# Editing a minibinder against a Streptomyces DUF3846 protein

The target, a DUF3846 domain-containing protein from Streptomyces, has this sequence: MSIAMLRAVRVTPDGACRTLMVPQQEGPQRAALRDAVGGEPEHAHYGRIGGDAVCAVVHETGRLDGLPPNWLATAFIAQVRGGPLRYCLYGPVVLFGYDARPGRLTDLGDEDDAVLKTSPSDGAPTALHTRQRTTRFPPPGAPHARPEPHPRKT

The starting binder is a 64-residue miniprotein: EEKTLNLGGKILTPEELKKANKEANKELEKIAKKALKEGKFKSEEDYSIFMQEKAIETFRRILQ

A model of the two together, with the target as the first chain:
């Protein structure tokens, strides 16, 4: 048993979705994630209705570096959790499952790949939100007049 | 291996997903420009929530 691997999906802003096998070991994992997102990775964890959870890994400063918004990945996560994200996602996104107990990345399930039935019908959003531990996404891509951003502190 | 992300319960080929994504992003860029020009958001969070709602609506319409 050499290196345990996690099965993730990498979503790019142009809509490509590909399986990405990521080492579970911390050092190799960070290196693989850095390569996949094109910079220092930042993790965001999202709970969803029914208790399953998803983690999105993004470029920590991707928006500031001019990476485009990833509306597909953002919409996917919003549907999985049954409510909007605090901030949209920018650049390539790597999606994992997440087990809040014990606080660990897991494979992205096949149902998550083919998800999301919570969308237009009656999948009511619940108060089941995980507290997001990081919201370091770049500010909005408004090159002209912008409102003063005051994101909520976590 | 190429995958498809399921939005709204529909399974797409990778090619169909990329086409839908291109169409959706084109519309969302227009929506974003209009929303930011009007300057109606008090925070980045409000803007993000608005755009996510538009993204979900747009993808659902395109994928119907």
């Amino acid at each position: 048993m050499s290196i345990a691997m996690l099965r993730a999906v990498r979503v790019t802003p142009d809509g490509a979705c590909r399986t990405l096998m990521v080492p579970q070991q911390e050092g190799p994992q960070r290196a693989a994630l850095r390569d996949a997102v094109g910079g220092e990775p930042e993790h965001a964890h999202y709970g969803r209705i029914g208790g399953d959870a998803v983690c999105a890994v993004v470029h920590e400063t991707g928006r500031l570096d001019g990476l485009p918004p990833n509306w597909l990945a953002t919409a996917f996560i919003a549907q999985v959790r049954g409510g909007p994200l605090r901030y949209c996602l920018y650049g390539p996104v790597v999606l994992f499952g997440y087990d809040a107990r014990p606080g660990r990345l897991t494979d992205l399930g096949d149902e998550d790949d083919a998800v999301l039935k919570t969308s237009p019908s009656d999948g009511a959003p619940t108060a089941l939100h995980t507290r997001q531990r990081t919201t370091r996404f770049p500010p909005p891509g408004a090159p002209h007049a912008r409102p003063e951003p005051h994101p909520r502190k976590t | 291996e190429e995958k498809t992300l399921n939005l709204g319960g529909k399974i797409l080929t990778p090619e169909e997903l990329k086409k839908a994504n291109k169409e959706a992003n084109k519309e969302l860029e227009k929506i974003a420009k209009k929303a930011l020009k009007e300057g109606k958001f008090k925070s980045e969070e409000d803007y993000s929530i608005f755009m996510q709602e538009k993204a979900i609506e747009t993808f659902r319409r395109i994928l119907q």

The site combines a strand edge around target C17, a helical surface carrying W71, L72, A75 and F76, and a loop from L85 to Y90 near the positively charged R63. The binder lays its first strand along C17 and rests its two helices on the neighboring surface, with the second reaching the loop. All structures and effects described here are computed, with no laboratory measurement behind them. Edits always refer to binder residues, and each design is compared with the current lead, initially the starting sequence.

## 1. F41I/S48D

Binder F41, in a loop, has no stable target contact. S48, in the second helix, touches target Y87 and hydrogen-bonds to the C88 backbone. The design is expected to be a stronger binder and becomes the current lead.

In a shifted pose, D48 keeps those contacts and adds a salt bridge to target R63 and a hydrogen bond to Y90. Since I41 stays off the target, the carboxylate is the likelier cause, although the edits are not separated.

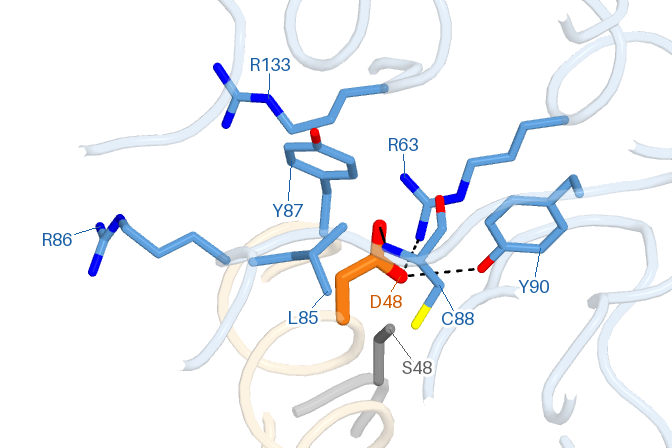
S48D near target R63, Y87, C88 and Y90, with the old side chain gray, the new one orange and target residues blue. Each close-up shows one of several predicted models, with close polar atoms joined by dashes; only those that persist from model to model count as bonds in the text.

## 2. M51K

Binder M51, in the second helix, lies against target W71. The predicted effect is strongly negative.

Lysine still reaches W71, but the pose moves and binder D48 loses touch with target Y87. A charge is probably costly where methionine offers a nonpolar covering for the ring.

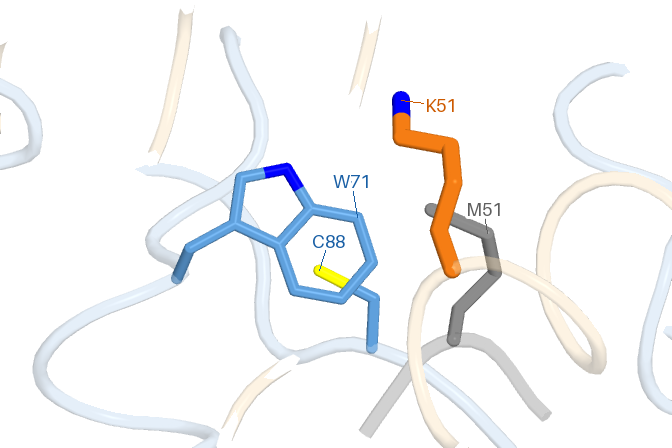
M51K beside target W71 and C88.

## 3. N6I/L7Q/N21F

On the binder's first strand, N6 makes a backbone hydrogen bond to target Q79, and L7 contacts A75 and F76. N21, in the first helix, hydrogen-bonds to the backbone of target P13 and D14. The design comes out far behind in the prediction.

The binder adopts another pose, with F21 among target V11, C17, L72, F76 and L95, I6 against L116, and Q7 grazing T118. The new hydrophobic contacts apparently fail to replace the original arrangement.

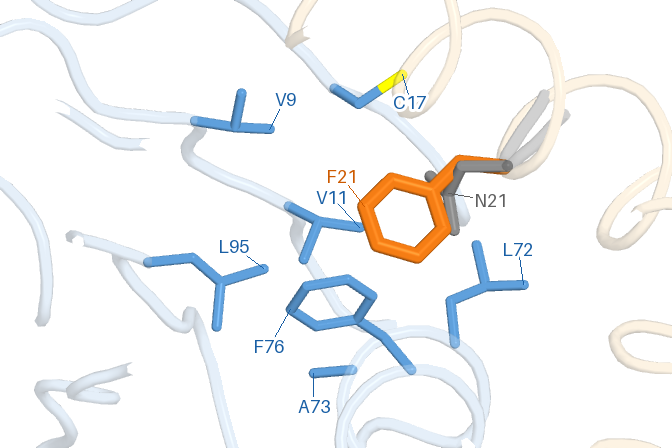
N21F among target V11, C17, L72, F76 and L95, with the old binder superposed on the new pose.

## 4. T4S/L5K/L28Y

Binder T4 only skims target C17 and D113, whereas L5 nestles among C17, L72, F76 and L95. L28, in the first helix, meets W71. These edits are predicted to weaken binding greatly.

The complex cannot be modelled reliably, so the new contacts are unknown. Lysine in the hydrophobic pocket of L5 is a plausible but unproven culprit.

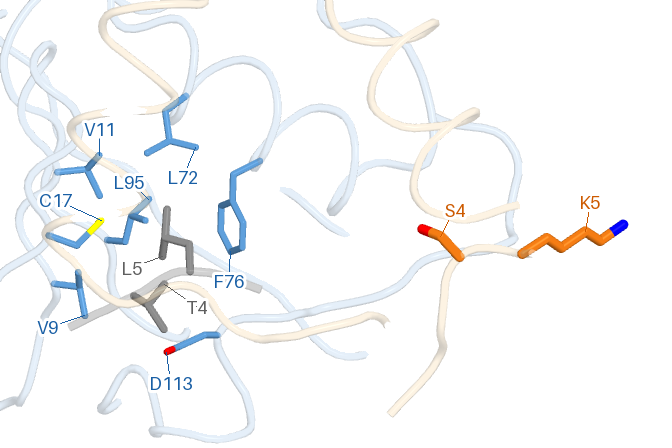
L5K and T4S near target C17, L72, F76 and L95, with the variant placed on the earlier pose.

## 5. K3A

Binder K3 pairs its backbone with target C17, touches T19 and forms a salt bridge with D110. The design comes out ahead in the prediction and becomes the current lead.

Alanine keeps the backbone pairing and, in a shifted pose, contacts target V9, C17 and R18. A small side chain may let the strands fit together well enough to outweigh the lost salt bridge.

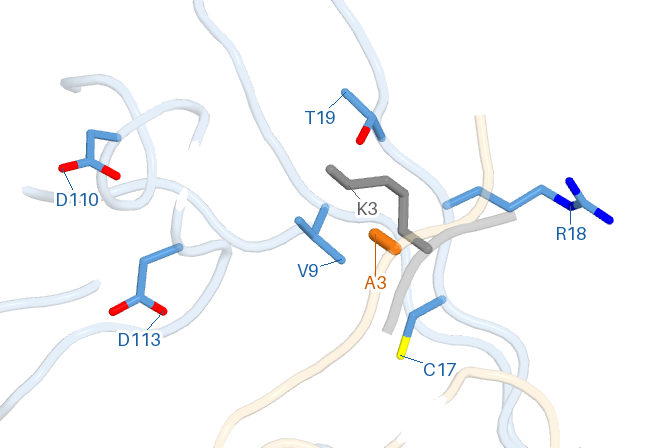
K3A with target V9, C17, R18, T19 and D110.

## 6. L7V/M51F

Binder L7 rests on target F76, and M51 on W71. This design is expected to be a much weaker binder.

Both replacements keep the same partners, so the contacts do not explain the loss. Valine's shorter reach or phenylalanine's rigidity could spoil the fit.

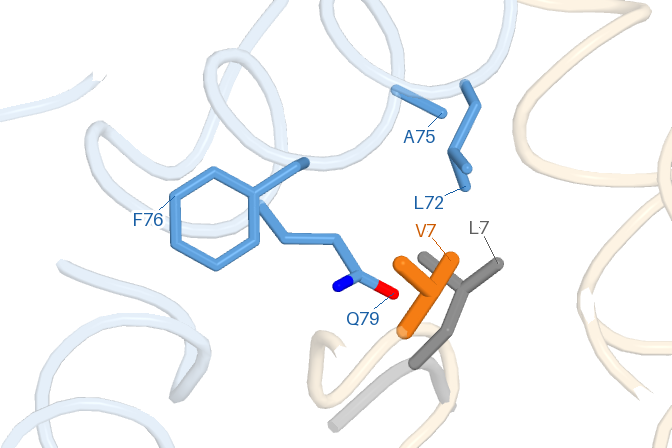
L7V near target L72, A75, F76 and Q79.

## 7. N21D

Binder N21 hydrogen-bonds to the backbone of target P13 and D14 and lies against G15. The edit is predicted to weaken binding sharply.

D21 bonds to the G15 backbone instead, the pose shifts, and binder E44 loses its salt bridge to target R63. Aspartate cannot donate hydrogen bonds to backbone carbonyls as asparagine does, and it brings negative charge near D14, which together probably explain the loss.

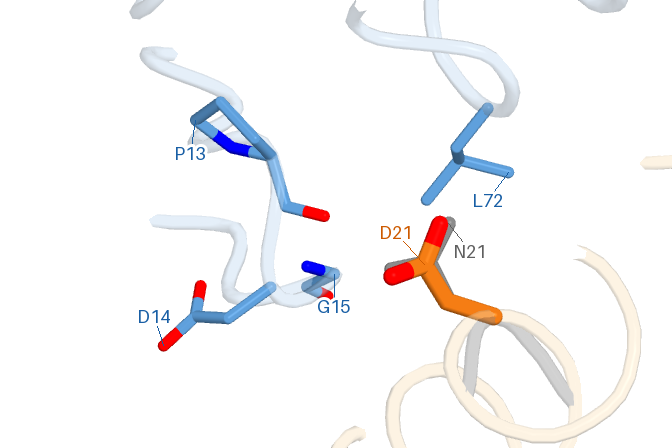
N21D beside target P13, D14 and G15, with the old binder superposed on the new pose.

## 8. L5I/L17V/E44Y

Binder L5 contacts target C17 and F76, while L17, in the first helix, touches C17 and L72. E44, in the second helix, forms a salt bridge with R63. The predicted effect is negative.

Y44 spreads over target R63, F137 and nearby residues, but I5 trades C17 for L72, and V17 makes only glancing contact. Looser packing around target C17 may be responsible.

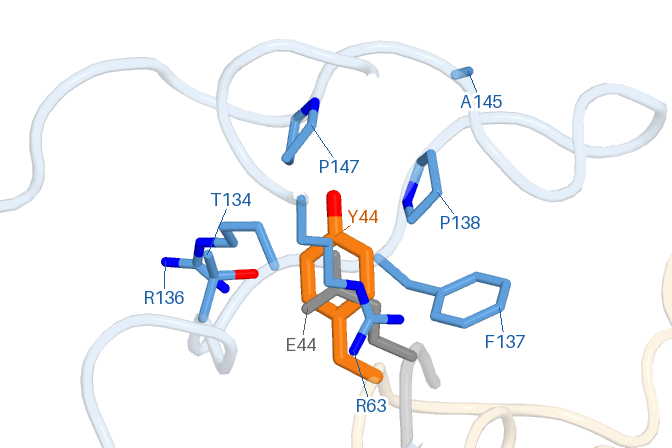
E44Y with target R63, R136, F137 and P138.

## 9. E1Q/L17R/L28F

Binder E1 pairs its backbone with target T19, L17 contacts C17 and L72, and L28 touches W71. The design falls far behind in the prediction.

All these contacts survive, and R17 adds a hydrogen bond to the target G15 backbone, though binder G8 loses its bond to Q79 and E44 its bridge to R63. Charge on a hydrophobic patch or crowding at W71 could each contribute.

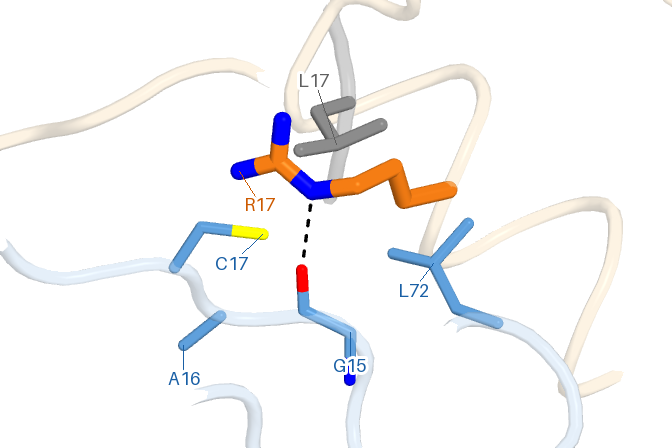
L17R near target G15, C17 and L72.

## 10. L7H/D48Y

Binder L7 touches target F76. D48 bridges to R63, hydrogen-bonds to Y90 and contacts Y87 and C88. The predicted effect is large and negative.

Y48 keeps the Y90 bond but cannot form the salt bridge. In the shifted pose, H7 leaves F76, and binder L5 loses target C17 and F76. Both ends of the interface are disturbed, so either edit could be to blame.

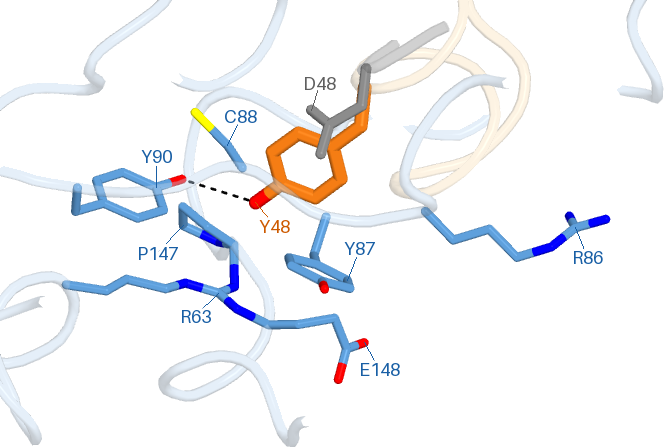
D48Y with target R63, Y87, C88 and Y90, with the old binder superposed on the new pose.

## 11. K42R/E44A/Q52A

Binder K42, in a loop, has no lasting target contact, and E44 forms a salt bridge with target R63. Q52, in the second helix, touches P84 and L85 and hydrogen-bonds to the L85 backbone. The edits are predicted to strengthen binding, and this design becomes the current lead.

R42 stays clear of the target, A44 bonds to R63 through its backbone, and A52 rests against L85. Smaller side chains may help the helix settle while D48 still satisfies R63, but no single edit can be credited.

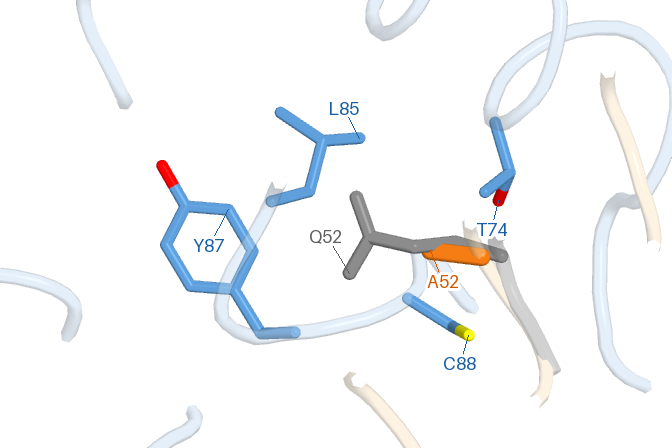
Q52A near target T74, L85, Y87 and C88, with the old binder superposed on the new pose.

## 12. A3I/A52F

Binder A3 touches target V9 and R18 and pairs with C17, while A52 touches L85. The resulting design is expected to be a far weaker binder.

I3 retains the pairing, and F52 reaches target T74, A78, G83, P84 and L85. Despite these added contacts, bulk at one or both positions may prevent a close fit.

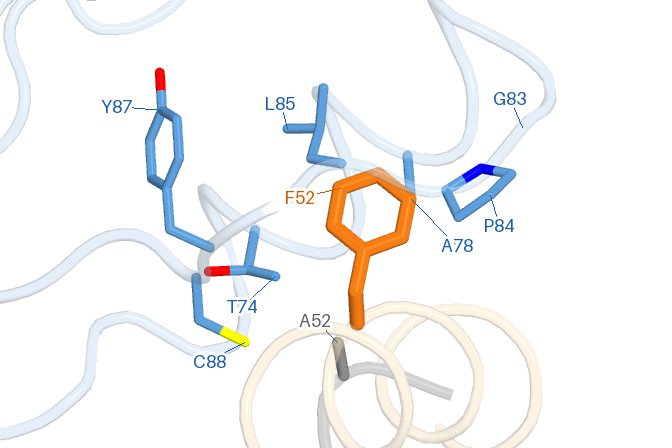
A52F among target T74, A78, G83, P84 and L85.

## 13. Y47L

Binder Y47, in the second helix, only brushes target R63, W71 and Y90. The design comes out about level in the prediction, and the current lead stays.

L47 touches target F137, while binder E45 loses its salt bridge to R86. The tyrosine ring appears dispensable.

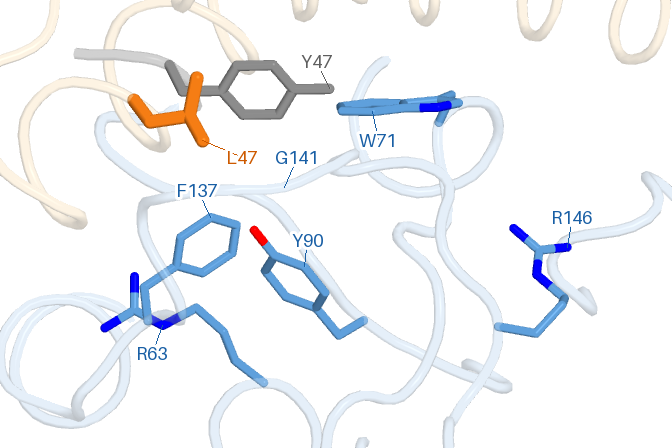
Y47L near target R63, W71, Y90 and F137.

## 14. I41T/Y47F/I49D

Binder I41 has no stable target contact, Y47 has only marginal ones, and I49, in the second helix, lies against target R86. The design is expected to be a weaker binder.

T41 remains off the target and F47 grazes Y90. D49 touches R86 without forming a salt bridge, and binder D48 loses its bond to the target C88 backbone. Adjacent carboxylates may unsettle that region, though the cause is not isolated.

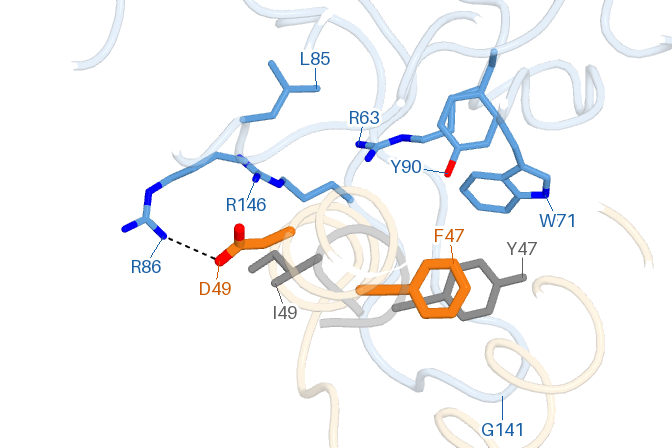
Y47F and I49D with target R63, W71, R86 and Y90.

## 15. A44S

Binder A44 hydrogen-bonds to target R63 through its backbone. The predicted effect is neutral, so the edit is not kept.

S44 bonds to the backbone of target R136 instead, apparently an even exchange.

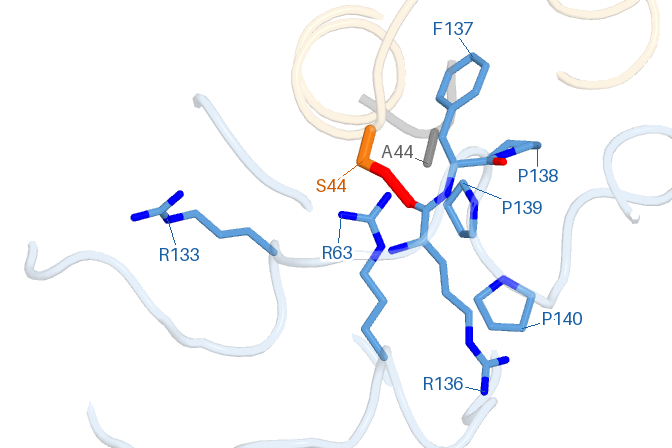
A44S near target R63, R136 and F137.

## 16. E29G/I56T

Binder E29, in the first helix, makes no lasting target contact, while I56, in the second, touches target A75 and A78. Predicted binding is essentially unchanged, and neither edit is adopted.

G29 stays off the target, and T56 keeps only A78. Contact between this position and A75 seems to matter little.

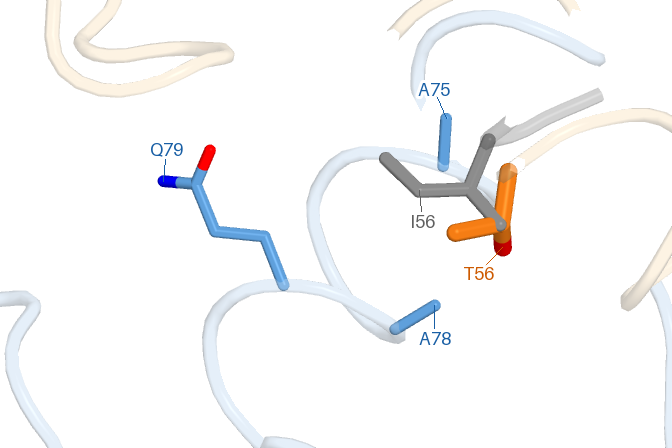
I56T beside target A75, A78 and Q79.

## 17. I49T

Binder I49 lies against target R86. The design is expected to bind about as well as the current lead, which stands.

T49 merely skims target L85 and R86, and the salt bridge from binder E45 to R86 disappears. Neither interaction appears to contribute much.

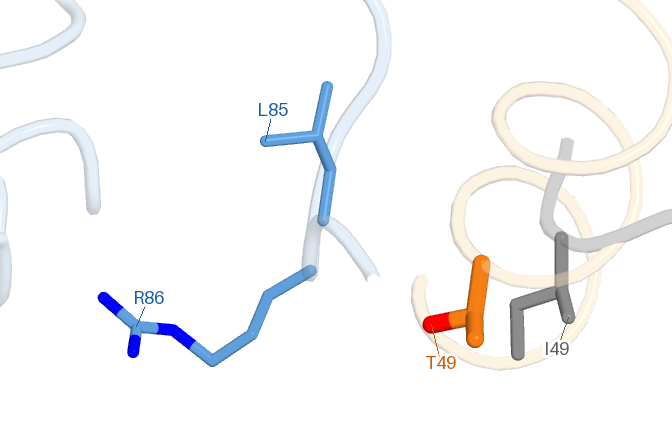
I49T beside target L85 and R86.

## 18. A44W/E45Q

Binder A44 makes a backbone bond to target R63, and E45 a salt bridge to R86. The prediction shows no clear change, and the edits are not carried forward.

W44 lies across target R63 and T135 to P138, hydrogen-bonding to T135 and the R136 backbone, while Q45 grazes R86. The gains and losses may cancel, or both may be minor.

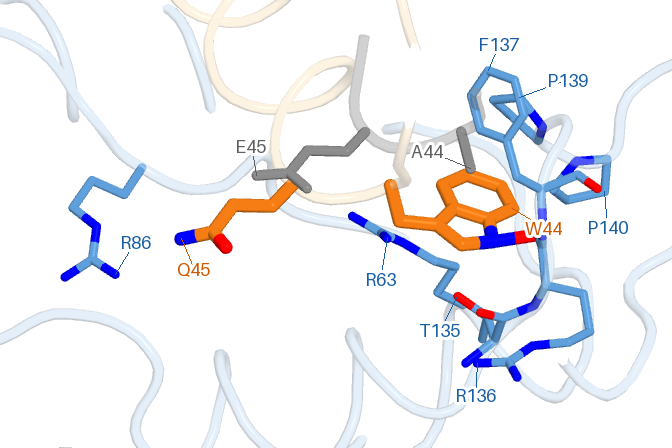
A44W and E45Q with target R63, R86, T135, R136 and F137.

## What the target favors

The best design is number 11, which carries K3A/F41I/K42R/E44A/S48D/Q52A. Its interface is modelled confidently, and it is expected to be a much stronger binder than the start.

Its sequence is: EEATLNLGGKILTPEELKKANKEANKELEKIAKKALKEGKIRSAEDYDIFMAEKAIETFRRILQ

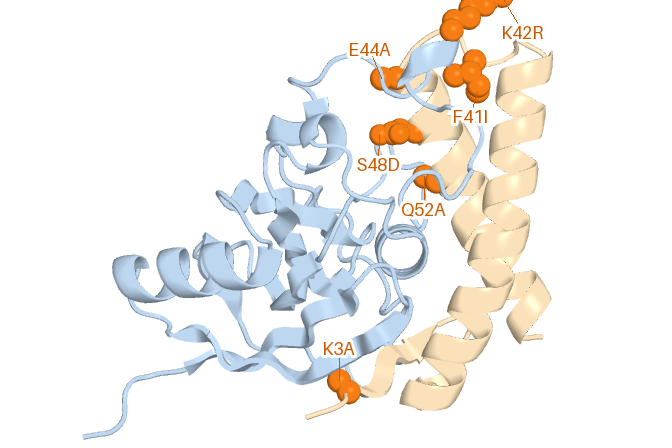
The final complex, with the target pale blue, the binder pale orange and side chains that differ from the start as orange spheres.

The predictions favor a binder that pairs its first strand with target C17 and covers the hydrophobic surface of W71, L72 and F76. Single edits give the clearest guidance: alanine over lysine at binder position 3, asparagine over aspartate at 21 facing the target P13 and D14 backbone, and methionine over lysine at 51 against W71.

Combined edits suggest, less firmly, aspartate at binder position 48 to engage target R63, C88 and Y90, alanine at 52 against L85, and leucines at 5, 7, 17 and 28. Positions 44, 45, 47, 49 and 56 tolerate some substitutions without predicted gain. The predictions discourage putting charge on the hydrophobic surface, removing the hydrogen-bond donor at 21, or enlarging positions 3 and 52 together. Touching more of this target does not by itself improve predicted binding.